Reshaping a nanobody against a GyrI-like protein

The target is a GyrI-like domain-containing protein from Bacillota, possibly a single domain of it. The site spans helices, strands and loops, and mixes aromatic side chains with polar and charged ones.

Target sequence: MEIIEKDGFKVVGIQVVADWQGLHKEMPDTWKVFKQRVHEINHRVRDKMMDISLQYEAELYTQIICVEVEADNEVPEGMVTCLIPKQKYIHYYHEGSLQEIAQSFSKMYRWADEHKYKTDQFKIDYGYVQNGSEEGHDLYVRAK

Starting nanobody (VHH): EVQLVESGGGLVQAGGSLRLSCVASGITLNGRPMAWYRQPPGNERDWVATIVGEITDYADSVKGRFTVSRDNAKNTLYLQMNSLEPEDTATYYCWDEPRQIWGQGTLVTVSS

Predicted complex (target, then binder):
Amino acid sequence: MEIIEKDGFKVVGIQVVADWQGLHKEMPDTWKVFKQRVHEINHRVRDKMMDISLQYEAELYTQIICVEVEADNEVPEGMVTCLIPKQKYIHYYHEGSLQEIAQSFSKMYRWADEHKYKTDQFKIDYGYVQNGSEEGHDLYVRAK
Amino acid sequence: EVQLVESGGGLVQAGGSLRLSCVASGITLNGRPMAWYRQPPGNERDWVATIVGEITDYADSVKGRFTVSRDNAKNTLYLQMNSLEPEDTATYYCWDEPRQIWGQGTLVTVSS
């Protein structure tokens, strides 16, 4: 695990707001829809997709399944845009199954506590490809 | 407000067993990433076990002896501790990952 700083970037994608149980129910179908519609997003920086945990408040998670875009893009109907600021992260490359990603995030929070880094629930899960053939994911937890 | 209350600590002989409980209020534990930590006297706290969904992970020092589980109907996280050793003496805390909140702790003393 390592500490990195990422420059700000812009994303376009489909937002999901749900509690923990609701996320696990809604996210599979949302991924199917996003993969079918990602071609509608112009000026994508790259083809790999990501899941960003934007906010956790009042027991609700705000997720966005998205792709990075250039600064001047149009937003398709039913999608949203978000600017992610320049900030610091704990980074971990996950090579296990998708089902194990939540465990990898838990390991990242544990590592942060051991190394006295302050974190919150802003997370990035990057590396999804259309056919699901990705070998691993770059995981990021915001460090303060 | 989220609150976590641990119980079940006490004095136990080496080789013995205890089950710790962490009762949660203000959240529903089902599937939620939770952990147990312990703080030996005069030391920093150490990670013991994590549960995310149904998947568990353990510190090497407790593997095969400790089991984390939860009872959704009682909204309670458990730590079953078997084959206890004097080195397991600590205050045990449950930790809620999403809120990053600690319980008050429960003291376990393992005598030789």

Numbering runs sequentially along each chain, not by an antibody scheme. All structures and outcomes here are computed, and none comes from an experiment.

At the start, the binder's CDR1 loop lies by target Trp20 and Glu59, CDR2 by target Ala102 and Gln103, and CDR3 by target Tyr56, Ser106 and Tyr109. Each step edits the current lead, meaning the best binder so far.

Does the binder lose or gain affinity with asparagine in place of Gly31, phenylalanine in place of Ile55 and isoleucine in place of Glu97?

Prediction: It loses a great deal, and the starting design stays. Glu97 hydrogen-bonds to target Ser106, which an isoleucine side chain cannot do. That may matter, but the variant has no reliable pose, and any of the edits could be responsible.

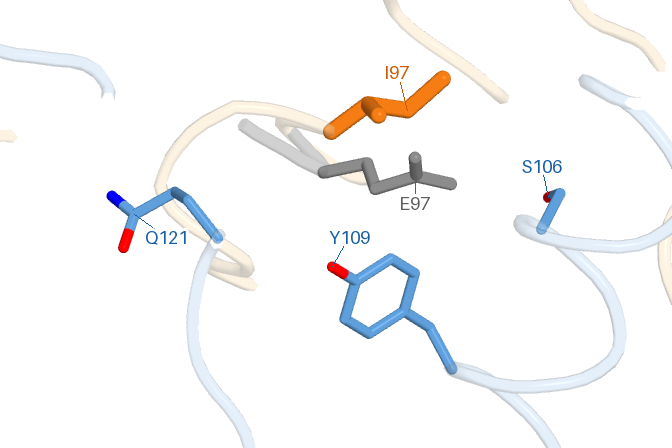
Isoleucine in place of Glu97 near target Ser106, Tyr109 and Gln121, with the old side chain gray, the new one orange and target residues blue. Only one of the repeated predictions is pictured each time, with dashes for its possible hydrogen bonds; only those that persist from model to model count as bonds in the text.

Is aspartate in place of Gly31 neutral as far as binding goes?

Prediction: No, it is beneficial, and this becomes the current lead. Both residues hydrogen-bond to target Trp20 through their backbone, so the contacts do not explain the gain.

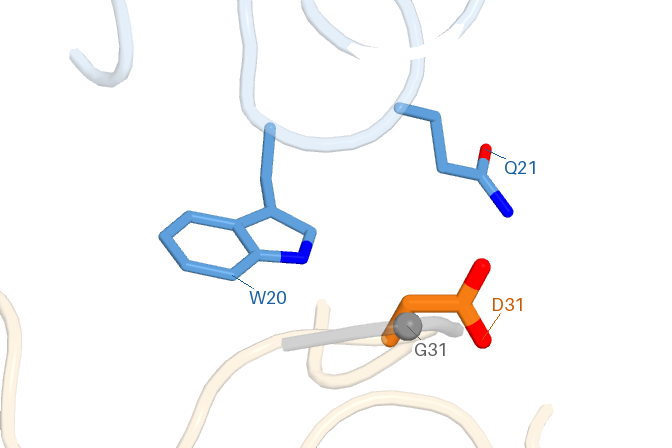
Aspartate in place of Gly31, beside target Trp20 and Gln21.

Were the binder to carry lysine in place of both Ile27 and Arg32, and proline in place of Val52, how would it fare?

Prediction: Likely far worse than the current lead, which stands. The lysines preserve the contacts with target Tyr56 and Glu59, while position 52 shifts from target Ala102 to Gln103. Despite new packing elsewhere, binder Glu97 loses its packing against target Ser106 and its backbone hydrogen bond to target Gln121, suggesting a less favorable seating.

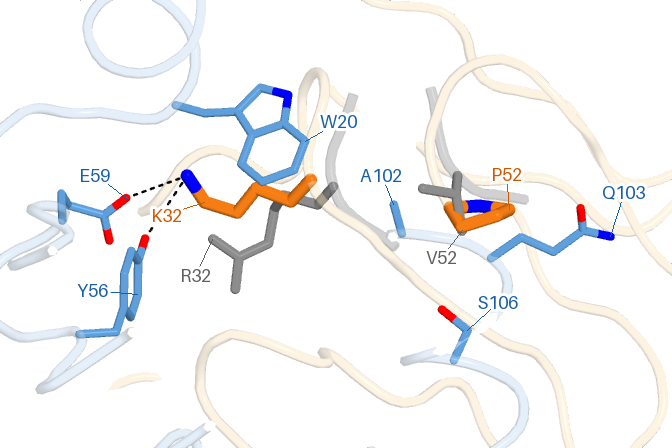
Lysine in place of Arg32 and proline in place of Val52, with target Tyr56, Glu59, Ala102 and Gln103.

What do glycine in place of Asn30, tryptophan in place of Ile55 and histidine in place of Gln100 do to affinity?

Prediction: They raise it, and all are carried forward. Trp55 keeps the packing against target Gln103, adds a hydrogen bond to it and reaches target Lys107. His100 retains the hydrogen bond to target Thr119, lies against target Tyr109 and Asp120, and bonds to the latter's backbone. These rings, offering both surface and polar atoms, plausibly outweigh the losses, which include Asn30's hold on target Gln21.

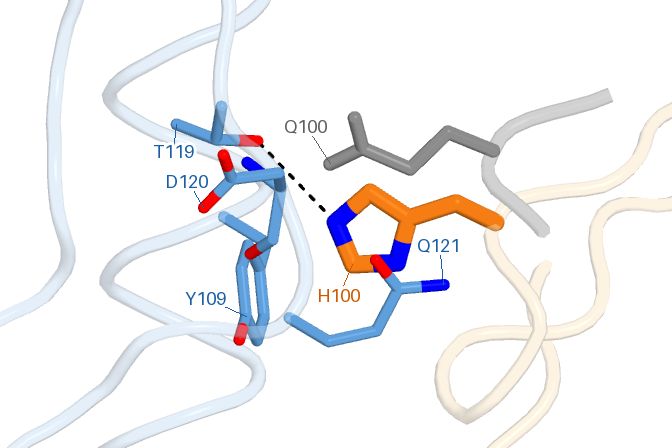
Histidine in place of Gln100, among target Tyr109, Thr119, Asp120 and Gln121.

Do leucine in place of Ile27, glutamate in place of Asp57 and tyrosine in place of Pro98 weaken the interaction?

Prediction: Yes, severely, and they are dropped. In the current lead, Asp57 forms a salt bridge with target Arg110. A longer acid might fit there less well, but the variant cannot be placed with enough certainty to tell.

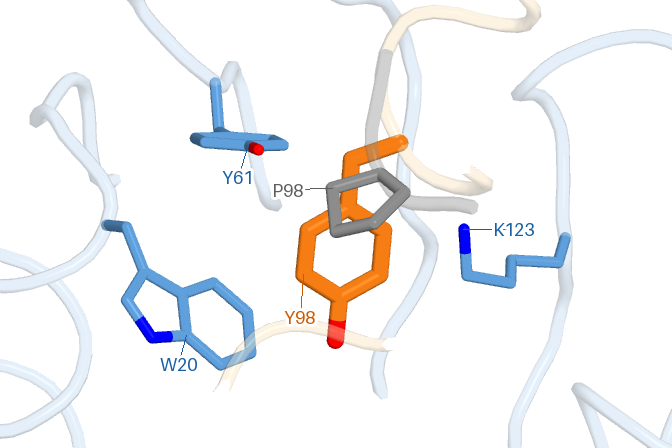
Tyrosine in place of Pro98, near target Trp20, Tyr61 and Lys123.

Is affinity lost or gained with histidine in place of Ile27, proline in place of Arg32 and tyrosine in place of Pro98?

Prediction: It is gained, giving a new current lead. Pro98 only grazes target Trp20 and Tyr61, whereas Tyr98 packs against both aromatics. His27 picks up target Glu59, and position 32 remains marginal. No edit can take sole credit, but Tyr98 is evidently tolerated in this company.

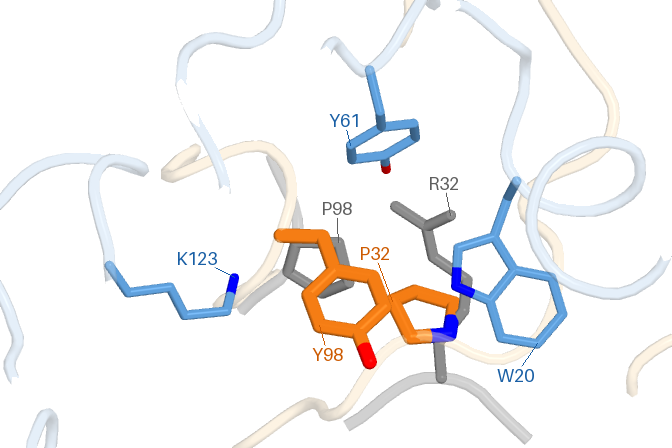
Tyrosine in place of Pro98 and proline in place of Arg32, with target Trp20, Tyr61 and Lys123.

Is it neutral for binding to put isoleucine in place of His27, phenylalanine in place of Glu97 and histidine in place of Arg99?

Prediction: No, it is highly detrimental, and nothing is kept. Arg99 hydrogen-bonds to target Tyr56 and forms a salt bridge with target Glu59. Histidine is shorter and mostly uncharged, and phenylalanine cannot supply Glu97's hydrogen bond. Lost polar pairings are a reasonable guess, though no dependable pose emerges.

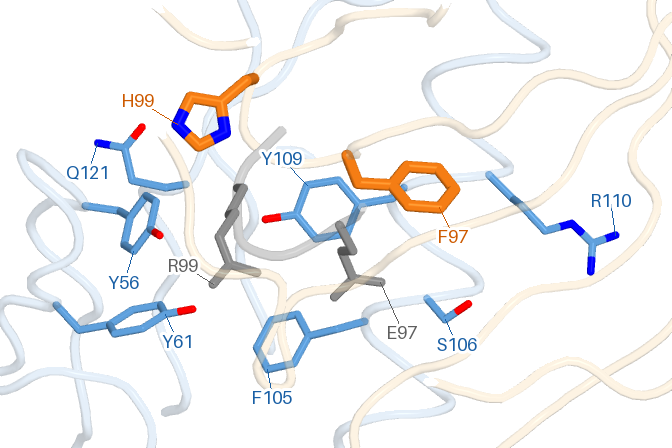
Phenylalanine in place of Glu97 and histidine in place of Arg99, with target Tyr56, Ser106 and Tyr109.

How would the binder fare with isoleucine in place of Pro32?

Prediction: Likely worse, so proline stays. Isoleucine rests against target Trp20, which proline hardly reaches, and binder Asp31 gains a hydrogen bond to it. Added contacts do not explain a decline; perhaps proline's rigidity helps shape this loop.

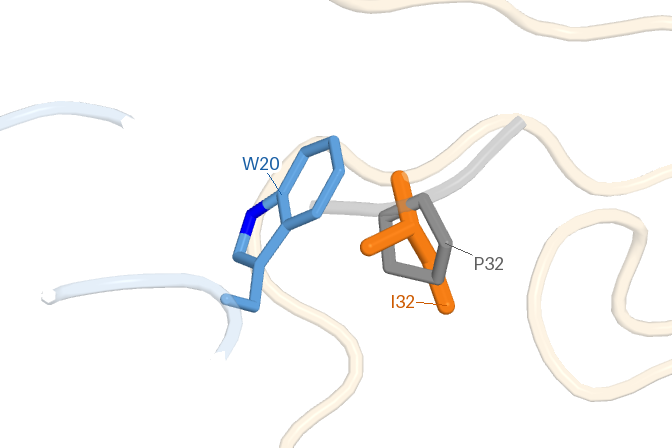
Isoleucine in place of Pro32, beside target Trp20.

What does valine in place of Asp57 do to affinity?

Prediction: It lowers it sharply, so aspartate stays. Valine has no charge to pair with target Arg110. Although the variant's pose is uncertain, this lone edit shows that the position matters, probably through that salt bridge.

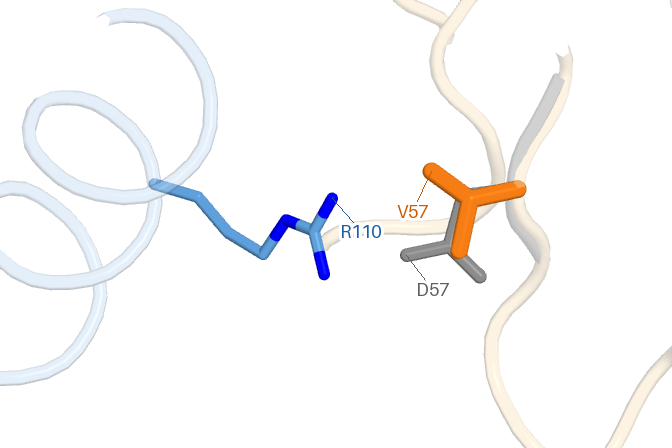
Valine in place of Asp57, overlaid on the earlier design's pose beside target Arg110.

Does the interaction weaken with glutamate in place of both Asp57 and Arg99, and leucine in place of Glu97?

Prediction: Yes, greatly, and the current lead stands. There is no trustworthy structure to inspect. Reversing the charge at position 99 could repel target Glu59, and leucine cannot offer a side-chain hydrogen bond to target Ser106.

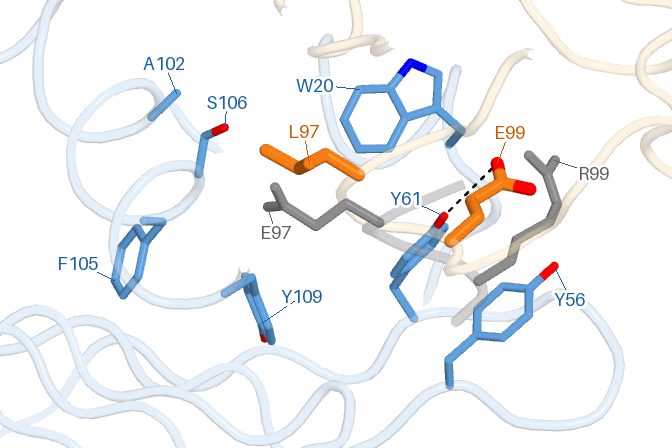
Glutamate in place of Arg99 and leucine in place of Glu97, with target Tyr56, Ser106 and Tyr109.

Does the binder lose or gain affinity with glutamate in place of Asp57, phenylalanine in place of Tyr98 and glutamine in place of Arg99?

Prediction: It loses heavily, and the edits are discarded. Glu57 still pairs with target Arg110, and Phe98 still meets target Trp20 and Tyr61. Gln99 is the likeliest cause: it keeps only the packing against target Tyr56, giving up arginine's hydrogen bonds and salt bridge.

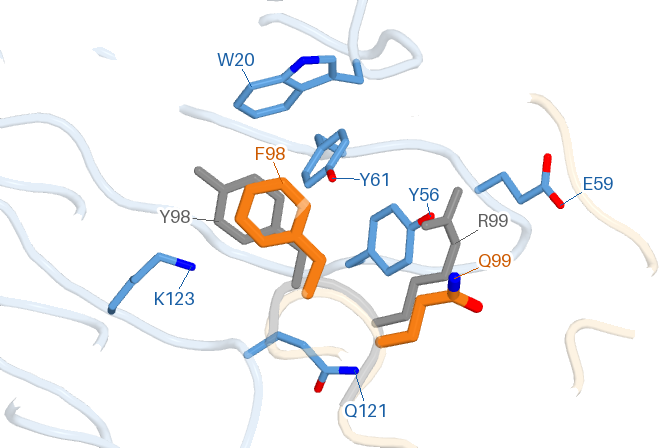
Phenylalanine in place of Tyr98 and glutamine in place of Arg99, with target Trp20, Tyr56, Glu59 and Tyr61.

Are valine in place of Thr50, methionine in place of Trp95 and histidine in place of Arg99 neutral for binding?

Prediction: No, together they are very detrimental, and none is kept. Position 50 stays peripheral, but Met95 loses tryptophan's contact with target Tyr109. His99 settles among target Trp20, Tyr56 and Tyr61 without the salt bridge to target Glu59. Its new aromatic contacts apparently cannot cover the losses.

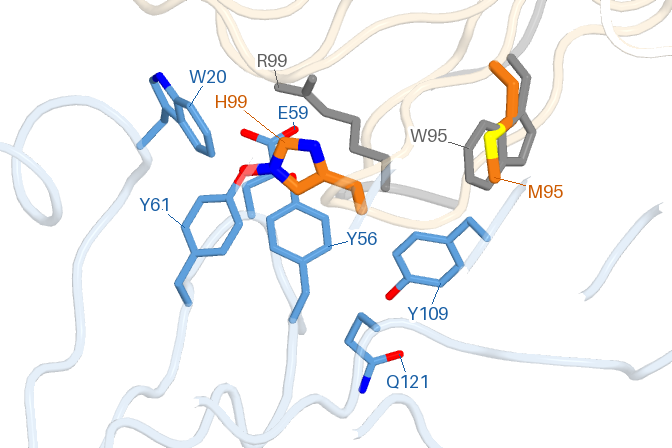
Histidine in place of Arg99 and methionine in place of Trp95, with target Tyr56, Glu59, Tyr61 and Tyr109.

Were the binder to carry glutamate in place of Asp31, isoleucine in place of Asp57 and phenylalanine in place of Tyr98, how would it fare?

Prediction: Likely far worse, leaving the current lead unchanged. Glu31 gains a backbone hydrogen bond to target Trp20, and Phe98 packs as tyrosine does. However, Ile57 forfeits the salt bridge to target Arg110, and binder His100 loses its bond to target Thr119. The earlier valine result points toward position 57.

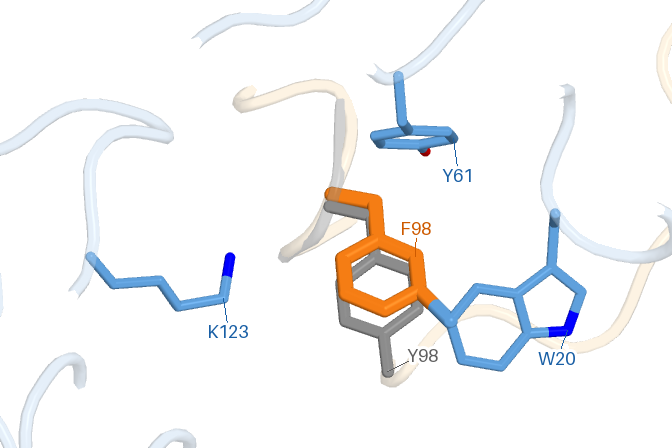
Phenylalanine in place of Tyr98, near target Trp20, Tyr61 and Lys123.

What does tyrosine in place of Arg99 do to affinity?

Prediction: It lowers it, so arginine stays. Tyrosine preserves the packing against target Tyr56 and the backbone bond to target Gln121. It loses the hydrogen bond to that tyrosine and the salt bridge to target Glu59, which suggests that arginine's charged tip matters beyond its bulk.

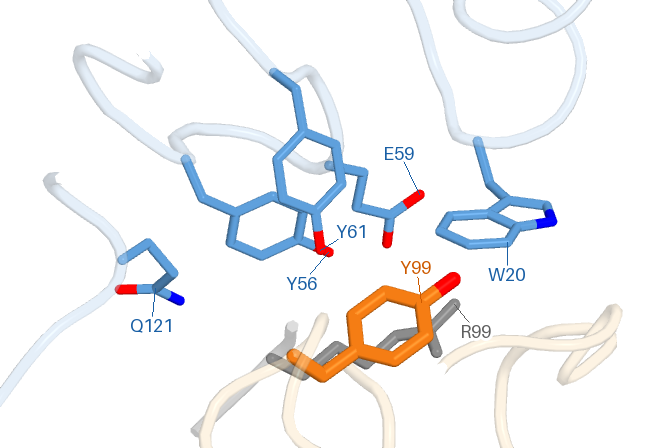
Tyrosine in place of Arg99, with target Tyr56, Glu59 and Gln121.

Do glutamine in place of Thr28, isoleucine in place of Val52 and phenylalanine in place of Arg99 weaken the interaction?

Prediction: Yes, by a wide margin, and they are dropped. Thr28 has no lasting target contact to lose. Isoleucine might crowd valine's spot against target Ala102 and Gln103, and phenylalanine lacks arginine's charge, but without a reliable pose these explanations remain conjecture.

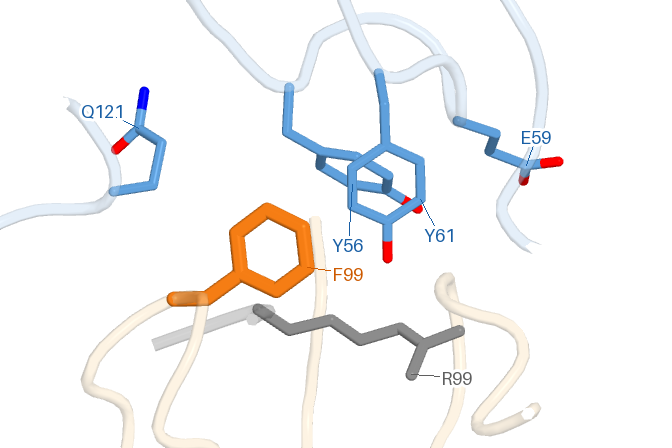
Phenylalanine in place of Arg99, with target Tyr56, Glu59, Tyr61 and Gln121.

Is affinity lost or gained with asparagine in place of Tyr98?

Prediction: Neither to any clear degree, and the current lead keeps tyrosine. Asparagine also packs against target Trp20 and Tyr61, so an aromatic ring seems unnecessary here.

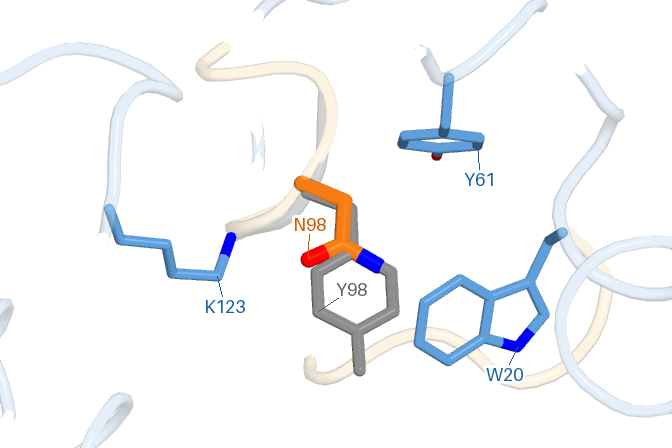
Asparagine in place of Tyr98, near target Trp20, Tyr61 and Lys123.

The best design overall carries His27, Gly30, Asp31, Pro32, Trp55, Tyr98 and His100. It is predicted to be far better than the start, with a confidently modelled interface.

Final sequence: EVQLVESGGGLVQAGGSLRLSCVASGHTLGDPPMAWYRQPPGNERDWVATIVGEWTDYADSVKGRFTVSRDNAKNTLYLQMNSLEPEDTATYYCWDEYRHIWGQGTLVTVSS

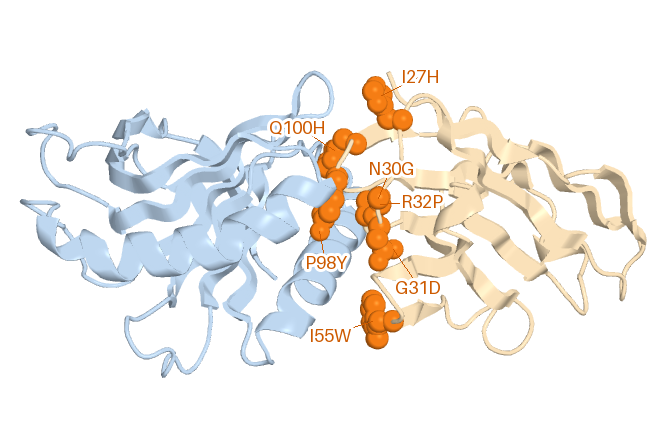
The final complex, with the target pale blue, the binder pale orange and side chains that differ from the start as orange spheres.

The predictions favor a binder that matches this target's charges: aspartate at 57 for target Arg110, and arginine at 99 for target Glu59 and Tyr56. Single edits support both. They also favor keeping Glu97 against target Ser106 and Tyr109, Trp95 against target Tyr109, and Val52 against target Ala102 and Gln103, though these change only in combinations. Framework Glu44 and Arg45 pair with target Lys116 and Asp113, respectively, but are untested.

Around that core, the favored design has aspartate at 31, proline rather than isoleucine at 32, and hydrogen-bonding rings at 55 and 100, whose benefit is seen only jointly with Gly30. Position 98 accepts either tyrosine or asparagine against target Trp20 and Tyr61. The predictions argue against hydrophobic replacements at 57 and probably 97, against removing the positive charge at 99, and against assuming that more contacts make a better design.